Designing a minibinder against a bacterial DUF4262 domain-containing protein

A phenylalanine projects from a helix of the target, a bacterial DUF4262 domain-containing protein, and side chains from two helices of an 85-residue minibinder gather around it. All the complexes described here are models, and every binding outcome is a prediction drawn from them, not a measurement.

Target sequence: MGHRANFVIIEDGEASAYVDGWAALGCTFAFAEGPRDAATGARGCEPTDELLPWAFAEAGYLIDHDQRVAIVFGVPDYDPQASDDGGWHAETWAAIEAGPEAFLRQIAPAWSGWTLWWDDRGTDAFADHLAERGITSIAAAPPTDRRSFERVRLDA

Starting binder: MTKEEAREQKKRLLKRLKELAKEIVKLAKKGEDVRPPLKEFLNTLKKLFMNDDATDEDIAYAKILYNIVFQHFLLYLRIKRERNQ

Co-folded model of the target and the binder:
């Protein structure tokens, strides 16, 4: 279960970052509600001028209102192989086993007109987006050197 | 908090998580507001994760409930969207 979350909201060429030690528990639900509600949820967290290093952020999202682009990671974060023997849970597990693409497809109706990215590089993906936008007001740790990353795009 | 107190708290937290998940499922299927019990569910889950007596098996069970709750939250959002159209 992820606990710490990091958020970035971009609007009118300006970026704001937020952090909370427990917001990762609710991050999945907030993002599913669409861009305005997800941004409201993030703005309720503690303001910061830096991104958490990838290893210290369990979940999070970036919302760029100017470009209608969002990047999310760490959701859903539960292992679908938990040992419950099924019963009334089986349909839930089947949906989770479909992975990040299924997650984005399930929430896409709330994000009409947006490009959605699920990107397991986490806050490193946020840093790349900020750099592409020329935004330097939010500090980032050096990027994590990983051999492979899962990255999924969906045009909602 | 003593070892016995942590064990008793854990039992109450797990029982409450089950109750809240059932309530959220029922409300979601009716398209009724799930947010109040959802808020309590997430707070209760946080307390379980902080409890010193919680085992890996307890946490795995709570994660199952979390996933069920999330899927029904998506159902709730879909129903609300269809009613506004």
């Amino acid at each position: 279960m992820g606990h710490r979350a990091n958020f970035v909201i971009i609007e009118d060429g300006e970026a704001s970052a937020y952090v909370d030690g427990w917001a990762a528990l609710g991050c999945t639900f907030a993002f599913a509600e669409g861009p305005r509600d997800a941004a409201t949820g993030a703005r309720g967290c503690e303001p910061t001028d830096e991104l958490l290093p990838w290893a210290f952020a369990e979940a999070g999202y970036l919302i760029d209102h100017d470009q209608r682009v969002a990047i999310v990671f760490g959701v859903p974060d539960y292992d679908p192989q938990a040992s419950d023997d099924g019963g009334w849970h089986a349909e839930t597990w089947a949906a989770i086993e479909a992975g990040p693409e299924a997650f984005l497809r399930q929430i896409a109706p709330a994000w009409s007109g947006w490009t959605l990215w699920w990107d397991d590089r986490g806050t490193d993906a946020f840093a790349d987006h900020l750099a592409e936008r020329g935004i330097t007001s939010i500090a980032a740790a050096p990027p994590t050197d990983r051999r492979s990353f899962e990255r999924v795009r969906l045009d909602a | 908090m003593t070892k016995e107190e942590a064990r008793e708290q854990k039992k109450r937290l797990l029982k409450r998580l089950k109750e809240l998940a059932k309530e959220i499922v029922k409300l979601a299927k009716k398209g009724e507001d799930v947010r109040p019990p959802l808020k309590e569910f997430l707070n209760t889950l946080k307390k379980l994760f902080m409890n010193d007596d919680a085992t890996d098996e307890d946490i795995a069970y709570a994660k199952i409930l979390y996933n069920i709750v999330f899927q029904h939250f998506l159902l709730y959002l879909r129903i609300k969207r269809e009613r506004n159209q």

Each step mutates the working design, the best binder so far.

Step 1 combines L42Q in binder helix 2 with N67K and L77I in helix 3. L42 rests on that target phenylalanine, F29, while N67 meets target Y78 and L77 meets target A32 and E33. Predicted affinity is lower. Q42 only grazes the target, K67 stays on Y78, and I77 loses A32. Reduced nonpolar contact may be the cost, though the three effects cannot be separated.

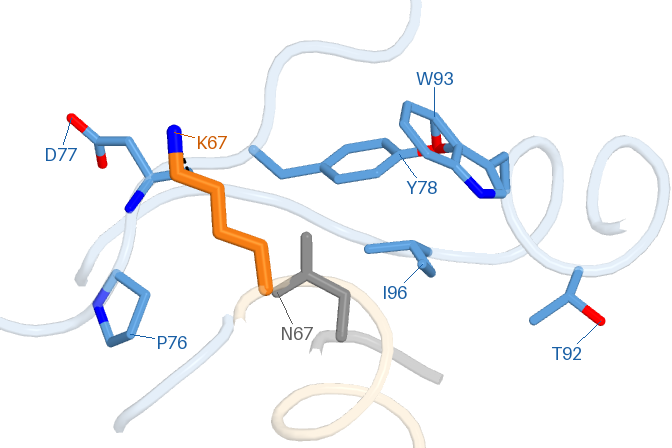
N67K near target P76, Y78 and W93, with the old side chain gray, the new one orange and target residues blue. Here and below, any dashes link polar atoms that lie close in one sampled model; the text counts only contacts that most of the models share.

Step 2 makes F73E in helix 3, replacing a ring that lies against target F29 and E33. The calculation strongly disfavors it and yields no reliable placement of the binder. Glutamate probably does double harm, removing aromatic contact and bringing a negative charge close to E33.

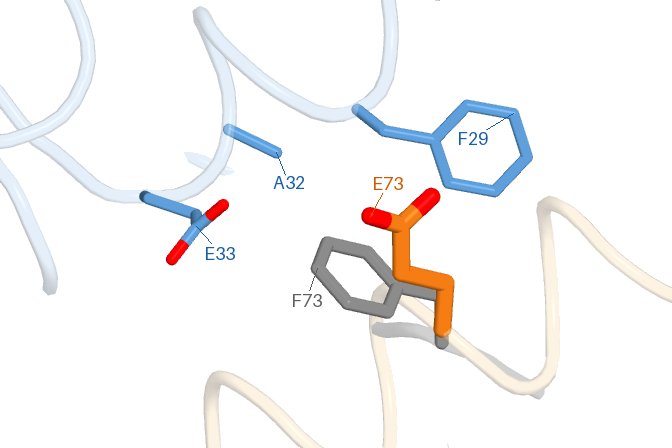
F73E overlaid on the working design's pose, with target F29, A32 and E33.

Step 3 is K63S, at a helix 3 lysine that only brushes target Y78. It is predicted to weaken binding greatly, and the bound arrangement becomes uncertain. So light a contact does not explain so large an effect.

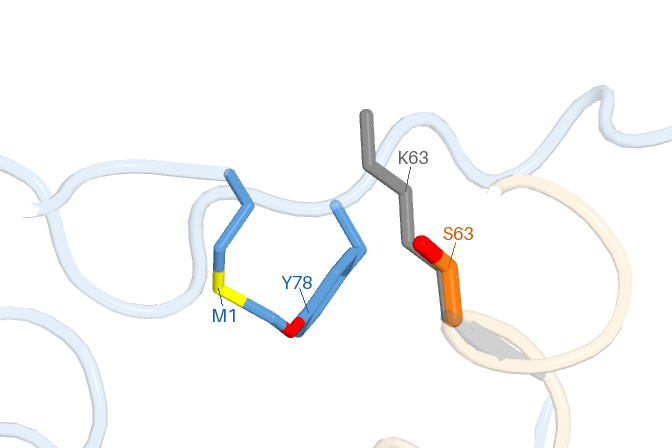
K63S overlaid on the working design's pose, with target M1 and Y78.

Step 4 joins R35Y in helix 2 to Q71H and R81M in helix 3. R35 forms a salt bridge with target E33, Q71 skims target A95, I96 and Q106, and R81 leans on target P109. The variant scores far below the working design, with no dependable pose. Tyrosine cannot preserve the salt bridge, which is one plausible cause.

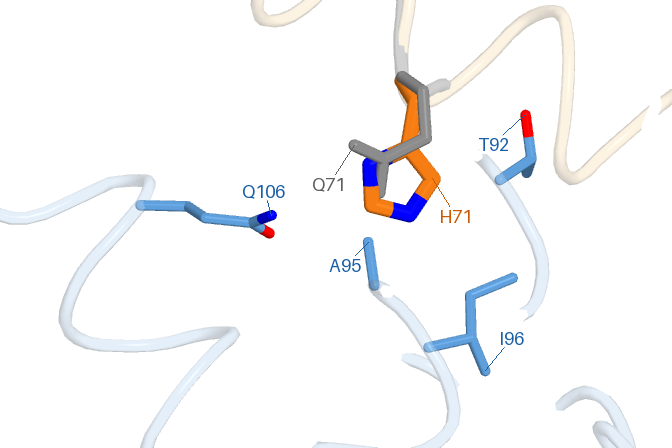
Q71H overlaid on the working design's pose, with target A95, I96 and Q106.

Step 5 brings L45M and M50I to helix 2 and F70Y to helix 3. L45 lightly touches target L25, M50 contacts target W22, and F70 nestles among target T28, F29, A32 and F103. The set is expected to hurt. M45 makes no lasting contact, I50 keeps W22, and Y70 loses A32. The added hydroxyl may suit this largely nonpolar pocket poorly, but it is not tested alone.

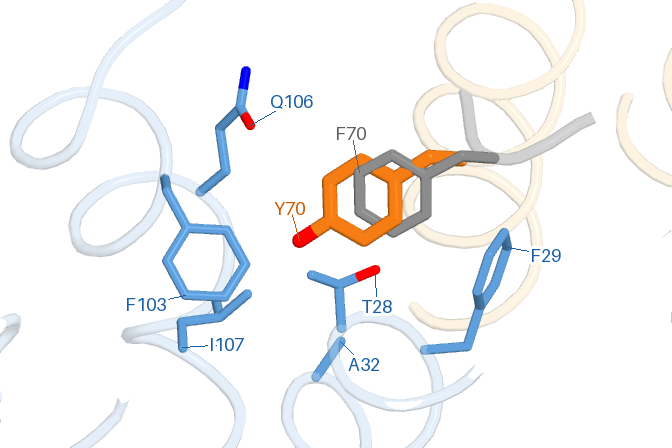
F70Y among target T28, F29, A32 and F103.

Step 6 tries K46F, K63W and N67L. K46, in helix 2, lies along target W22, while N67 and, more faintly, K63 touch target Y78. Predicted affinity is much lower, and no trustworthy complex emerges. Adding hydrophobic side chains beside target aromatics is evidently not enough, and the loss of K63 may contribute, as step 3 suggests.

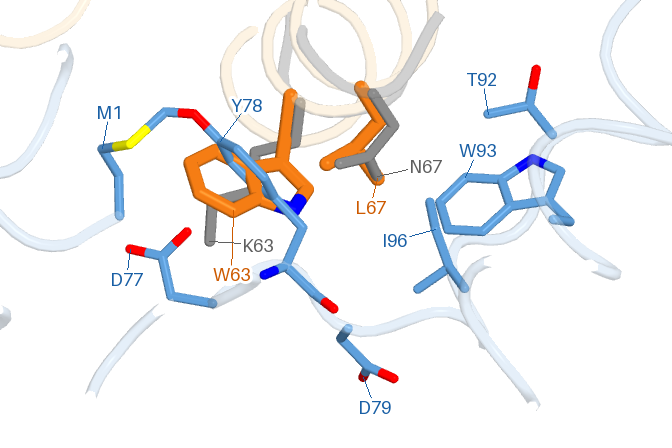
N67L and K63W overlaid on the working design's pose, near target D77, Y78 and W93.

Step 7 makes L38F, at a helix 2 leucine touching target F29. It scores far below the working design. F38 still reaches F29, but the binder shifts: its Y66 loses F29 and a hydrogen bond to target T28, and its I64 leaves target W93. The larger ring seems to displace the binder, and new contacts with target P76 do not compensate.

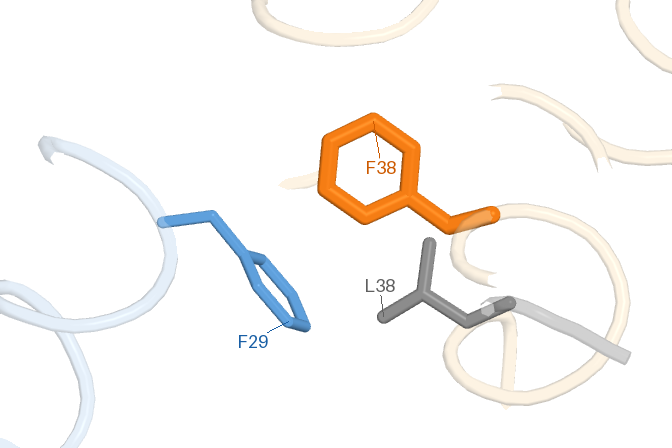
L38F beside target F29.

Step 8 places K63V, V69A and F70Y in helix 3. K63 sits at the edge of target Y78, and both V69 and F70 press on target F29. The combination is expected to hurt badly, and the model cannot settle the binder in place. Alanine would cover less of F29, although removing K63 might be enough to account for the result.

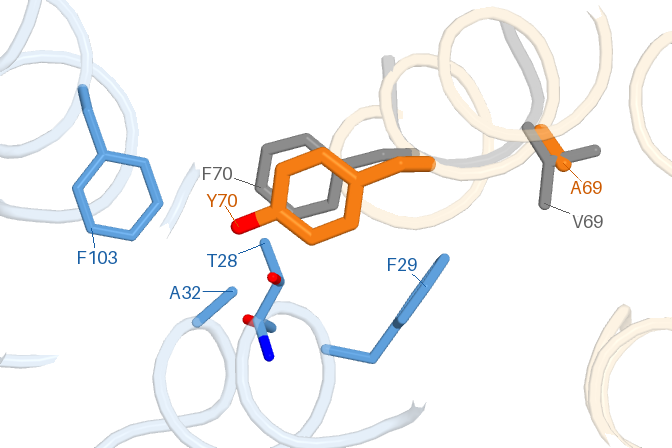
F70Y and V69A overlaid on the working design's pose, with target T28, F29, A32 and F103.

Step 9 combines L38F, L45W and I68M. L38 contacts target F29, L45 grazes target L25, and I68 in helix 3 meets target W88 and T92. Binding is predicted to weaken sharply, with no credible pose to inspect. L38F is already costly alone, so little can be learned about its companions.

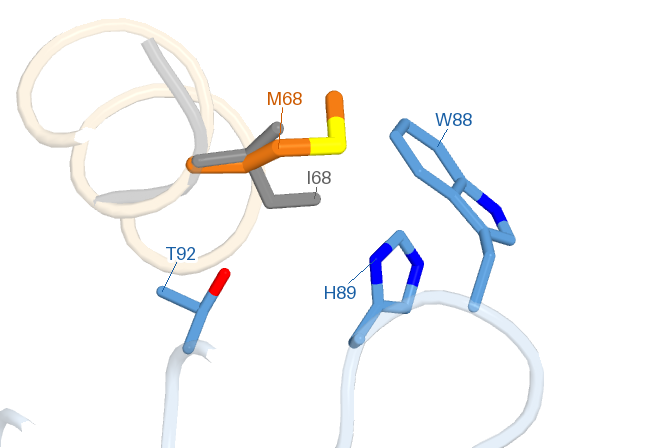
I68M overlaid on the working design's pose, with target W88, H89 and T92.

Step 10 introduces K46R, F73H and L77F, at residues touching target W22, F29 and E33, and A32 and E33, respectively. These are heavily disfavored by the calculation, which again leaves the pose unresolved. Together with step 2, this suggests that position 73 prefers a nonpolar ring, though the other mutations may share the blame.

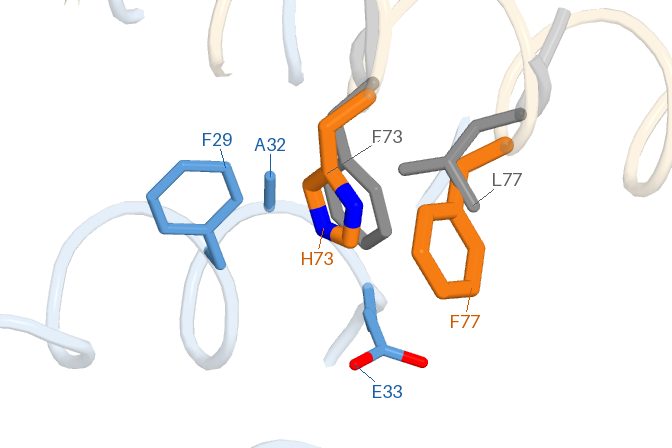
F73H and L77F overlaid on the working design's pose, with target F29, A32 and E33.

Step 11 makes N67F, at the helix 3 asparagine against target Y78. It is predicted to strengthen binding and enters the working design. F67 keeps Y78 and adds target P76, D77 and W93. A broad ring probably fills this aromatic-lined space better than a small amide. Lysine and leucine offer no such ring, but each appears only alongside other mutations.

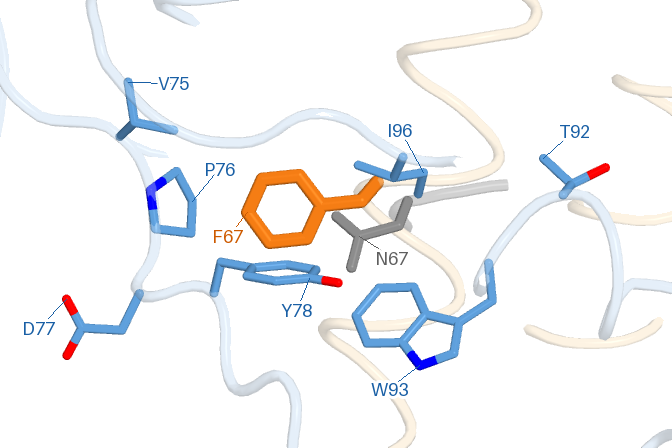
N67F among target P76, D77, Y78 and W93.

Step 12 is K22E, reversing the charge of a helix 1 residue that now lies against target W88. Predicted affinity is about the same, so the working design keeps lysine. E22 also touches W88, suggesting that the contact relies on the carbon stem both side chains share.

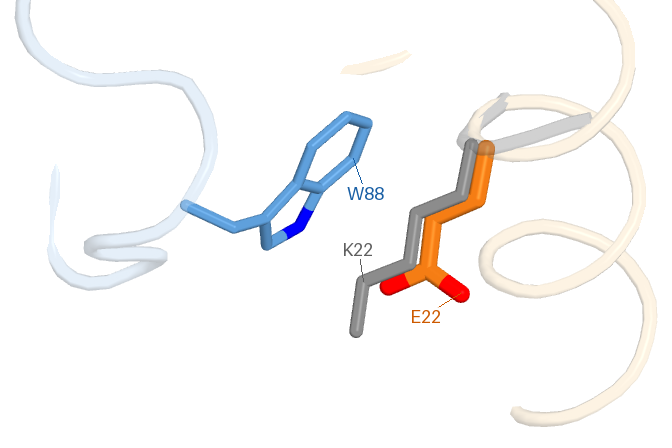
K22E beside target W88.

Step 13 makes H72Y, where the helix 3 histidine just reaches target T92. The variant scores level with the working design and is not kept. Y72 rests against T92 and hydrogen-bonds to it. An added hydrogen bond need not pay, perhaps because both partners give up bonds to water to form it.

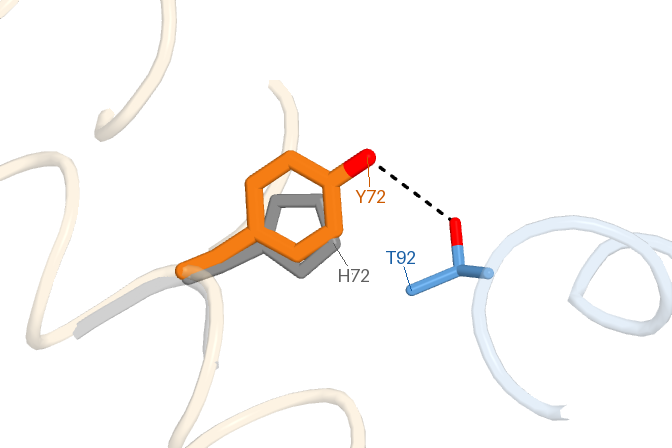
H72Y beside target T92.

Step 14 combines K22E with I64M and Y66H in helix 3. K22 touches target W88, and I64 touches target A82 and W93. Y66 hydrogen-bonds to target T28 and the L25 backbone while contacting F29 and P76. The calculation favors the set, and all three are carried forward. E22 stays on W88. M64 keeps W93 and trades A82 for target Y78, D85 and G86. H66 loses the T28 bond, retains the other contacts and settles against L25. Binder F67 also leaves P76 and reaches target I96 and A98. Since K22E alone is neutral, the gain likely comes from methionine's flexible reach, histidine's smaller ring, or both.

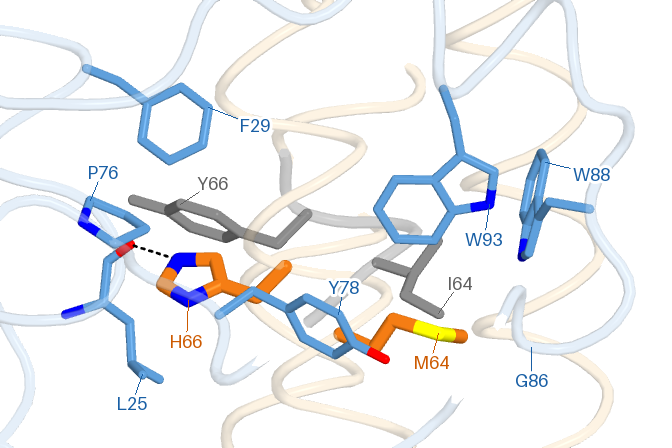
I64M and Y66H with target L25, F29, P76, Y78, G86 and W93.

Step 15 makes R78M, at a helix 3 arginine in glancing contact with target Q106. Predicted binding is essentially unchanged, and arginine stays. M78 finds no consistent partner on the target, so this position appears peripheral.

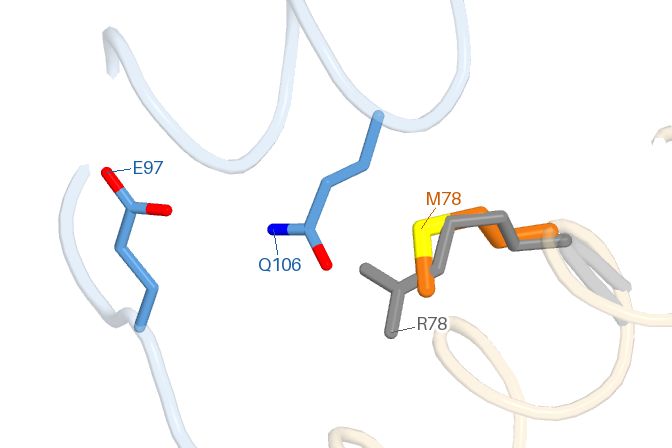
R78M near target E97 and Q106.

The best design overall carries K22E, I64M, Y66H and N67F. It scores above the starting binder, and its interface is modelled with confidence.

Final binder: MTKEEAREQKKRLLKRLKELAEEIVKLAKKGEDVRPPLKEFLNTLKKLFMNDDATDEDIAYAKMLHFIVFQHFLLYLRIKRERNQ

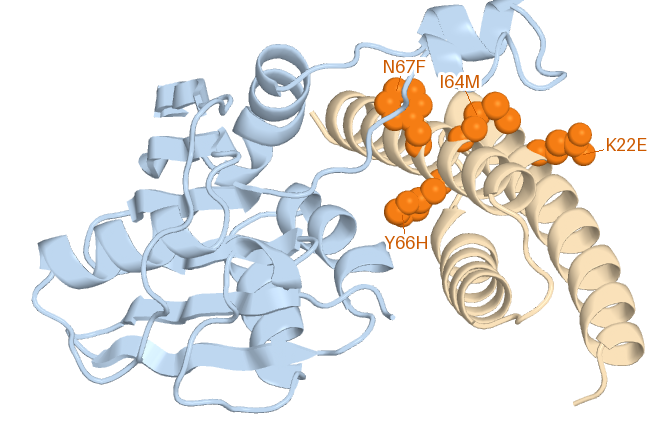
The final complex, with the target pale blue, the binder pale orange and side chains that differ from the start as orange spheres.

The predictions favor a binder whose helix 3 spans two largely nonpolar patches. Around target F29, they favor keeping binder F70 and F73, with the smaller aliphatic L38 and V69 alongside and a residue at 66 that can hydrogen-bond to the target L25 backbone. Around target Y78 and W93, they favor phenylalanine at 67, the only gain traced to a single mutation. Methionine at 64 and histidine at 66 are supported only as part of a group. At the margins, the best model retains the salt bridge from binder R35 to target E33, sets binder K46, F49 and M50 against target W22, and accepts either charge at binder position 22.

The predictions argue against an acidic residue at binder position 73, a bulky ring at 38, and replacing K63, whose apparent importance the contacts leave unexplained. Tyrosine at 70 and loss of the R35 salt bridge also deserve caution, although both are seen only in combination with other mutations.